# Mutating a nanobody against a Flavobacteriaceae DUF6933 domain-containing protein

Target sequence: MTEIFTTKKLEKIIKKKIDSQTIELENIFGKWNASVLFIAKKKYLIFVNAKTFYSVIIPQFSTKDLDKISELFLENFHAQLNFEKISLDFDLLKQNIGELRFRQTDNDKKVTGIINYYISKIDYLKYDYEIFNSMVIREMTKKLNITPFKQLNWKLPNEVMSEIIKTTSV

Starting nanobody binder, numbered sequentially along the chain: EVQLQASGGGLVQPGGSLRLSCAASGISVSRSNMSWYRQAPGKQREVVATITRRGKLIYQDSVEGRFTISRDMAKNTVYLQMNSLKPEDTAVYFCNAEDADEDYATYWGQGTQVTVSS

Every structure and binding outcome here is a prediction drawn from a modeled interface, not a measurement.

## 1. R53E/D103S

Predicted engagement of the target by the R53E/D103S variant waned. The mutations reversed a charge in the binder's CDR2 loop and removed one from CDR3. Neither the variant nor the starting binder could be placed reliably on the target, so contacts could not explain the loss. The starting binder remained the parent sequence, the best design so far.

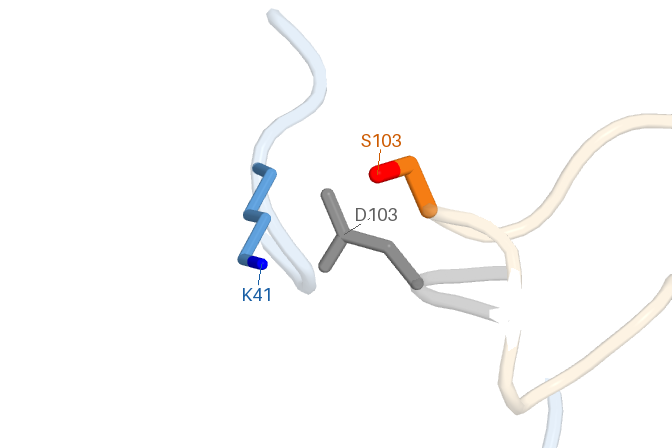
D103S with target Lys41, showing the old side chain in gray, the new one in orange and the target in blue. Here and below, any dashes link polar atoms that lie close in one sampled model; only those that persist from model to model count as bonds in the text.

## 2. T50A/R54Y

The computed binding call for T50A/R54Y was a loss. CDR2 gave up a hydroxyl at position 50 and traded a positive charge for an aromatic ring at 54, but no dependable binding geometry emerged.

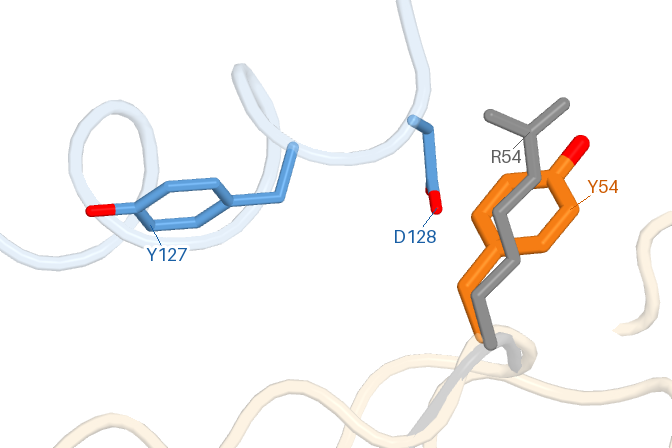
R54Y with target Tyr127 and Asp128, the old binder overlaid on the new pose.

## 3. E98Q

Introducing E98Q into the binder lowered its predicted affinity. Glutamine preserved the shape of this CDR3 side chain while removing its charge. The complex remained too uncertain to interpret.

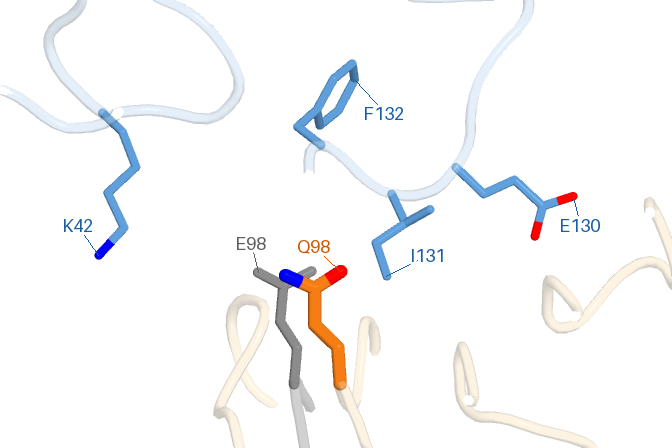
E98Q with target Lys42, Glu130, Ile131 and Phe132.

## 4. E98Y

Modeled engagement by the E98Y variant weakened. A bulky aromatic ring at the same position also left the binder's placement unresolved.

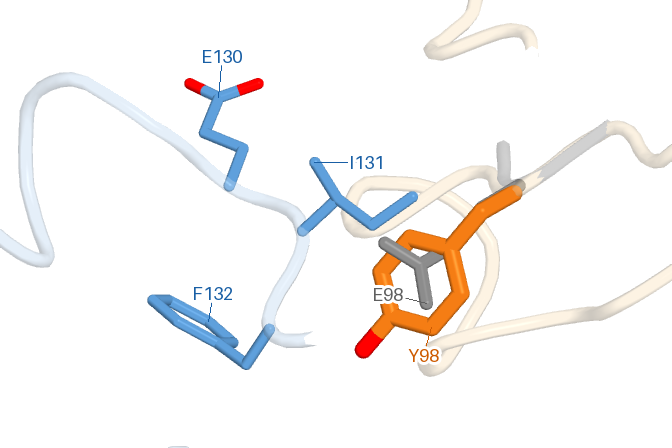
E98Y with target Glu130, Ile131 and Phe132, the old binder overlaid on the new pose.

## 5. R53F/I58V

For R53F/I58V, the binding prediction was a loss. The pair replaced a CDR2 charge with a hydrophobic ring and shortened an aliphatic side chain. There were no trustworthy contacts to compare, and the parent sequence stood.

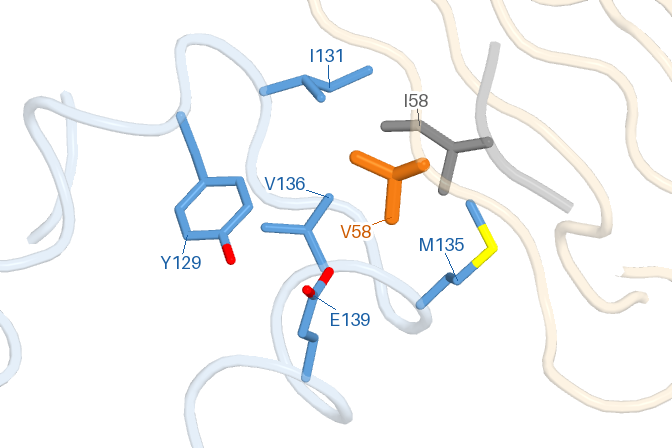
I58V with target Tyr129, Ile131, Met135, Val136 and Glu139.

## 6. N33G

Introducing N33G raised the binder's predicted affinity. The binder now adopted a credible pose, with Gly33 in CDR1 just grazing target Ile131. Glycine has no side chain and allows unusual backbone angles, so it may have made room for the target loop carrying Ile131. This variant became the parent sequence.

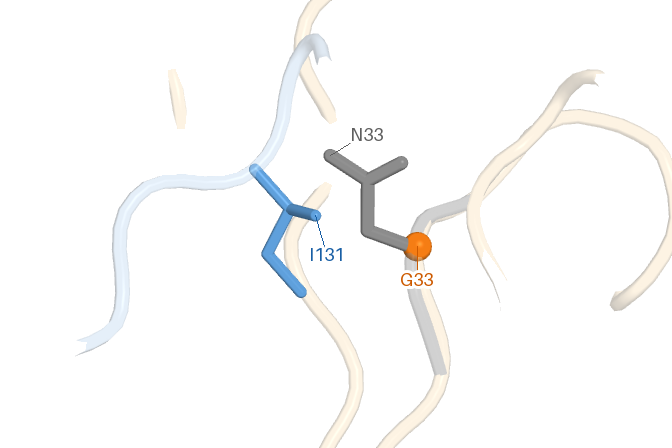
N33G with target Ile131, the old binder overlaid on the new pose.

## 7. G33A/E98N

Predicted engagement by the G33A/E98N variant fell sharply. In the parent sequence, Glu98 had rested against target Ile131 and hydrogen-bonded to the backbone of target Phe132; the variant had no reliable pose. An added methyl at 33 may have crowded the interface, or the shorter Asn98 may have fallen out of reach.

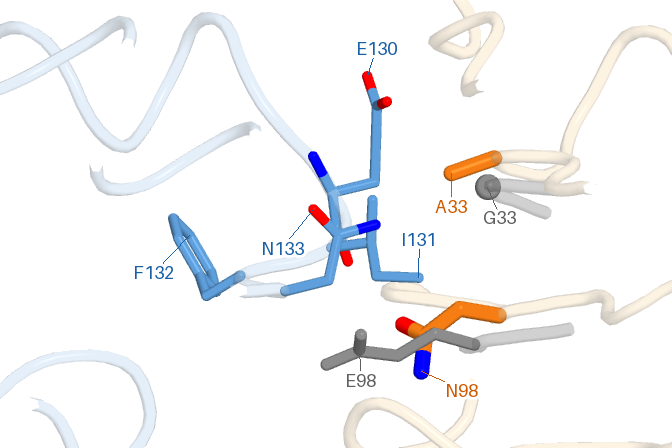
G33A/E98N with target Glu130, Ile131, Phe132 and Asn133.

## 8. R53N/K56I

The computed binding call for R53N/K56I was essentially no change. Binder Arg53's salt bridge to target Glu130 gave way to a hydrogen bond and packing from Asn53. Binder Ile56 lay against target Tyr129 as lysine had, and binder Arg54 gained packing against target Asp128. These exchanges apparently balanced out, and neither mutation was kept.

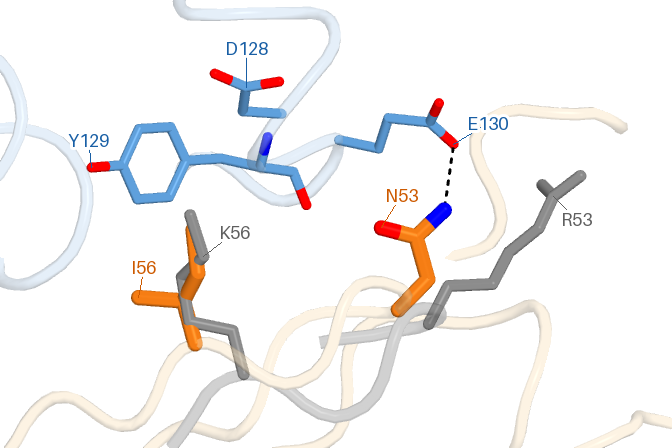
R53N/K56I with target Asp128, Tyr129 and Glu130.

## 9. R54K/E98R

Introducing R54K/E98R greatly lowered the expected affinity. Binder Arg54 had formed a salt bridge with target Asp128, but the variant could no longer be positioned with confidence. Lysine preserved that positive charge, making the larger, charge-reversed Arg98 the likelier cause, though neither mutation was tested alone.

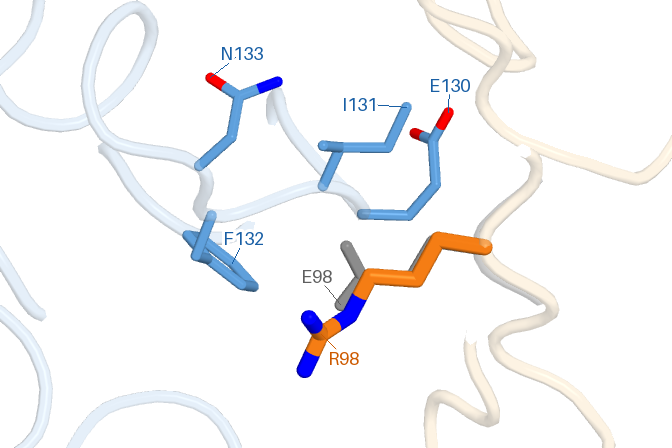
E98R with target Glu130, Ile131, Phe132 and Asn133.

## 10. S32V/E98Q

Modeled engagement by the S32V/E98Q variant intensified, and both mutations joined the parent sequence. Binder Gln98 retained glutamate's contacts with target Ile131 and Phe132, while binder Ala100 gained packing against target Glu130. Position 32 in CDR1 made no lasting target contact before or after.

E98Q alone had been unfavorable in variant 3, so the gain could have reflected Val32, the presence of Gly33, or a combination. A mutation's effect need not transfer between backgrounds.

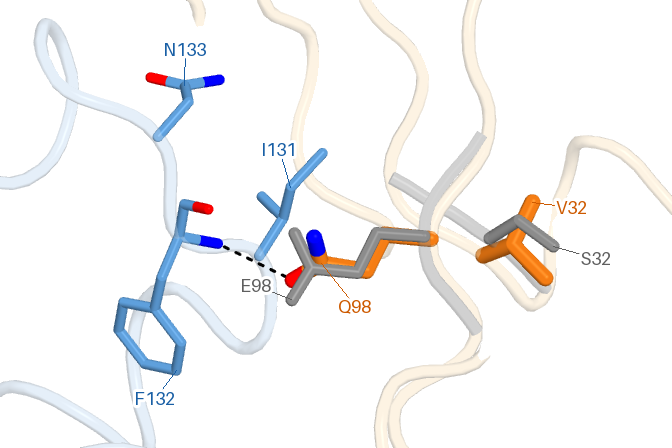
S32V/E98Q with target Ile131, Phe132 and Asn133.

## 11. A100Y/Y104K

For A100Y/Y104K, the binding prediction was a large loss. In CDR3, Tyr104 had nestled against target Ala40, Glu130 and Phe132, whereas Lys104 only brushed target Lys42. The new Tyr100 took over those three partners, but binder Thr50 and Thr52 lost their packing against target Ile131, and binder Gln98 lost its hydrogen bond. Relocating the aromatic ring may have unseated the surrounding interface.

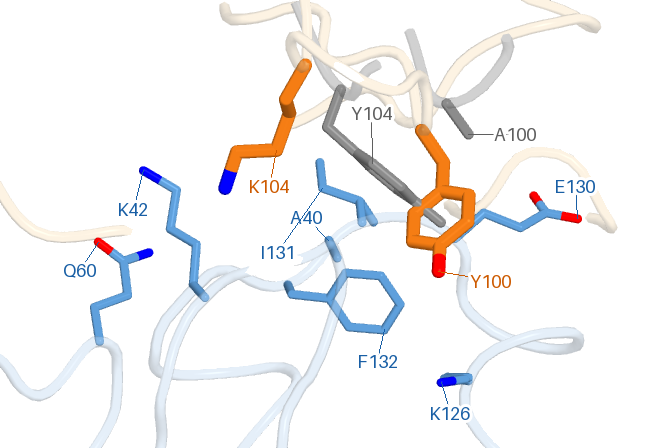
A100Y/Y104K with target residues including Ala40, Lys42, Glu130, Ile131 and Phe132.

## 12. I58L/E102R

Introducing I58L/E102R raised the predicted affinity, and this variant became the parent sequence. Leu58 in CDR2 kept isoleucine's contacts with target Tyr129, Met135 and Glu139 and added Val136, suggesting that its branching suited this helical surface better. Position 102 in CDR3 had no persistent target contact with either charge, but a longer-range electrostatic contribution could not be excluded.

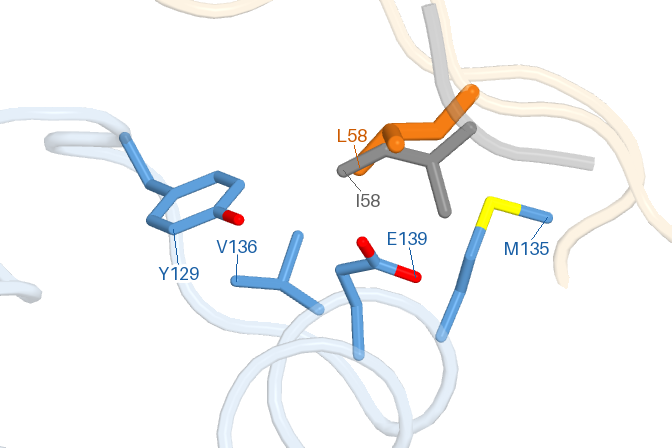
I58L with target Tyr129, Met135, Val136 and Glu139.

## 13. R53H/Q98I

Computed engagement by the R53H/Q98I variant dropped steeply. Binder His53 replaced the salt bridge to target Glu130 with a hydrogen bond and packing. Binder Ile98 lost the hydrogen bond to target Phe132 and scarcely reached target Ile131, which also lost its packing with binder Thr50 and Thr52. A similar exchange of contacts at 53 had been tolerated in variant 8, so the branched, nonpolar Ile98 was the stronger suspect.

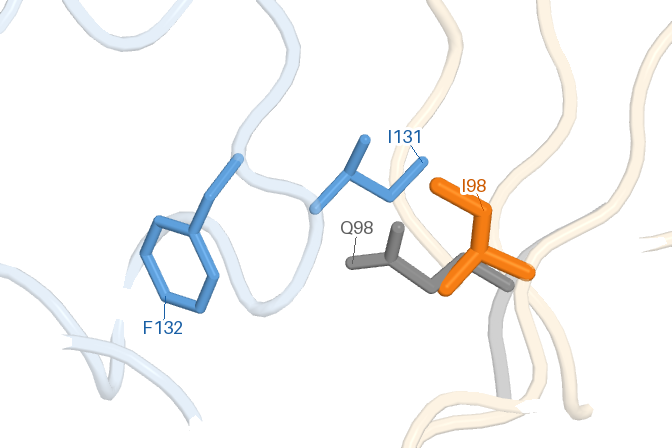
Q98I with target Ile131 and Phe132.

## 14. A100E

The modeled binding call for A100E was a loss. Binder Glu100 still lay against target Glu130, as alanine had, but binder Arg53's salt bridge to that residue was reduced to packing. Placing one carboxylate beside another probably caused repulsion and disturbed the ion pair.

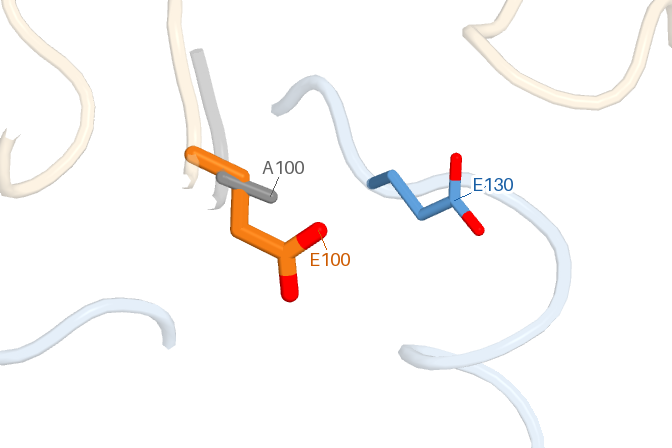
A100E with target Glu130.

## 15. G33N/Q98E

Introducing G33N/Q98E, which restored two starting residues, greatly lowered the predicted affinity. Binder Asn33 pressed against target Ile131 and hydrogen-bonded to the backbone of target Glu130, a residue that also gained bonds from binder Thr52 and Arg54. However, binder Glu98 and Ser35 lost their hydrogen bonds to target Phe132 and Asn133, respectively, and Thr52 left target Tyr129 and Ile131. The new bonds seemed to reflect a shifted, poorer fit.

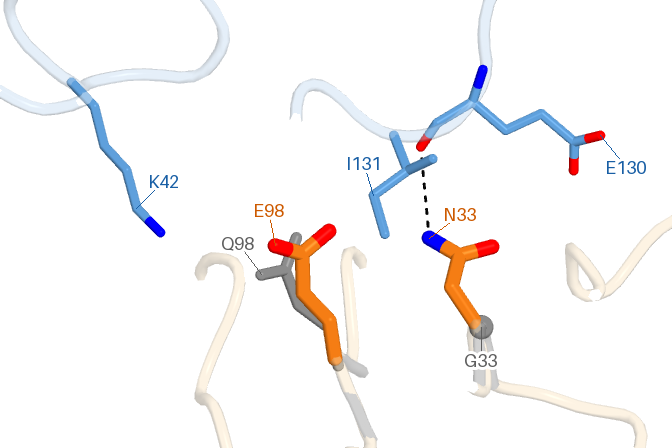
G33N/Q98E with target Lys42, Glu130 and Ile131, the old binder overlaid on the new pose.

## 16. S35P/Y59M

Predicted engagement by the S35P/Y59M variant waned drastically. Binder Pro35 met target Ile131 but lacked serine's hydrogen bond to target Asn133. Binder Gly33 and Arg53 gained backbone hydrogen bonds to target Glu130, while binder Thr50 and Thr52 lost hold of Ile131. Position 59 in CDR2 only skimmed target Met135 either way, so proline, with no hydroxyl and a constrained backbone, was the more plausible cause.

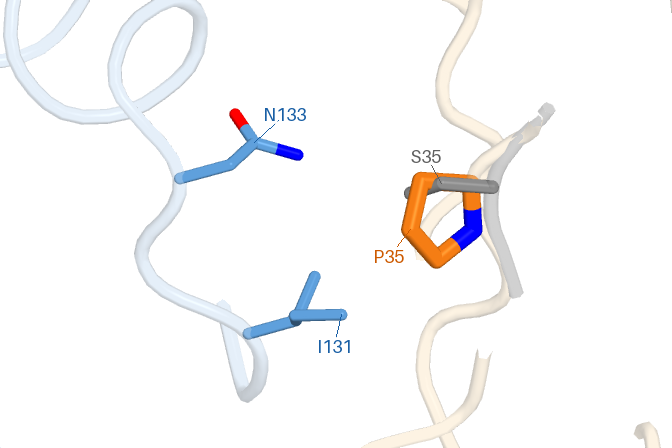
S35P with target Ile131 and Asn133.

## What the predictions favor

The best design was variant 12, carrying S32V/N33G/I58L/E98Q/E102R. Its predicted binding was far better than the starting binder's, although its interface was modeled with only moderate confidence.

Final sequence: EVQLQASGGGLVQPGGSLRLSCAASGISVSRVGMSWYRQAPGKQREVVATITRRGKLLYQDSVEGRFTISRDMAKNTVYLQMNSLKPEDTAVYFCNAQDADRDYATYWGQGTQVTVSS

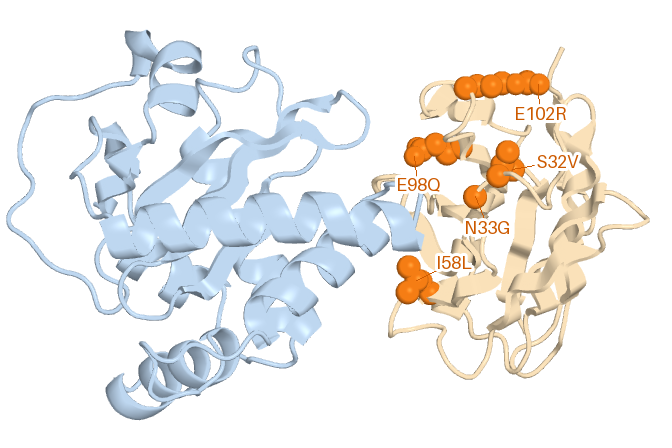
The final complex, with the target in pale blue, the binder in pale orange and side chains that differ from the start as orange spheres.

The predictions favored a binder fitted closely around the target loop from Glu130 to Asn133. On the binder, that meant glycine at 33, glutamine at 98 to reach the target's Phe132 backbone, and small hydroxyl-bearing residues nearby. Ser35 and Thr50 hydrogen-bonded to target Asn133, while Thr50 and Thr52 cradled target Ile131.

Around that core, the preferred binder had aliphatic Leu58 against the target's helical surface, aromatic Tyr104 against target Ala40, Glu130 and Phe132, and a small, neutral Ala100. Binder Arg53 paired with target Glu130 and binder Lys56 leaned on target Tyr129, though asparagine and isoleucine were tolerated there together. Binder Asp61 and Asp103 formed salt bridges with target Lys85 and Lys41, respectively, and framework Val47 met target Asn133 and Met135, but none was tested individually.

The predictions argued against an acid at binder position 100. Enlarging Gly33, putting asparagine, arginine or isoleucine at 98, placing proline at 35 and replacing Tyr104 with lysine also looked best avoided, though each was seen only alongside a second mutation. New contacts with target Glu130 never made up for a loosened hold on target Ile131, Phe132 or Asn133.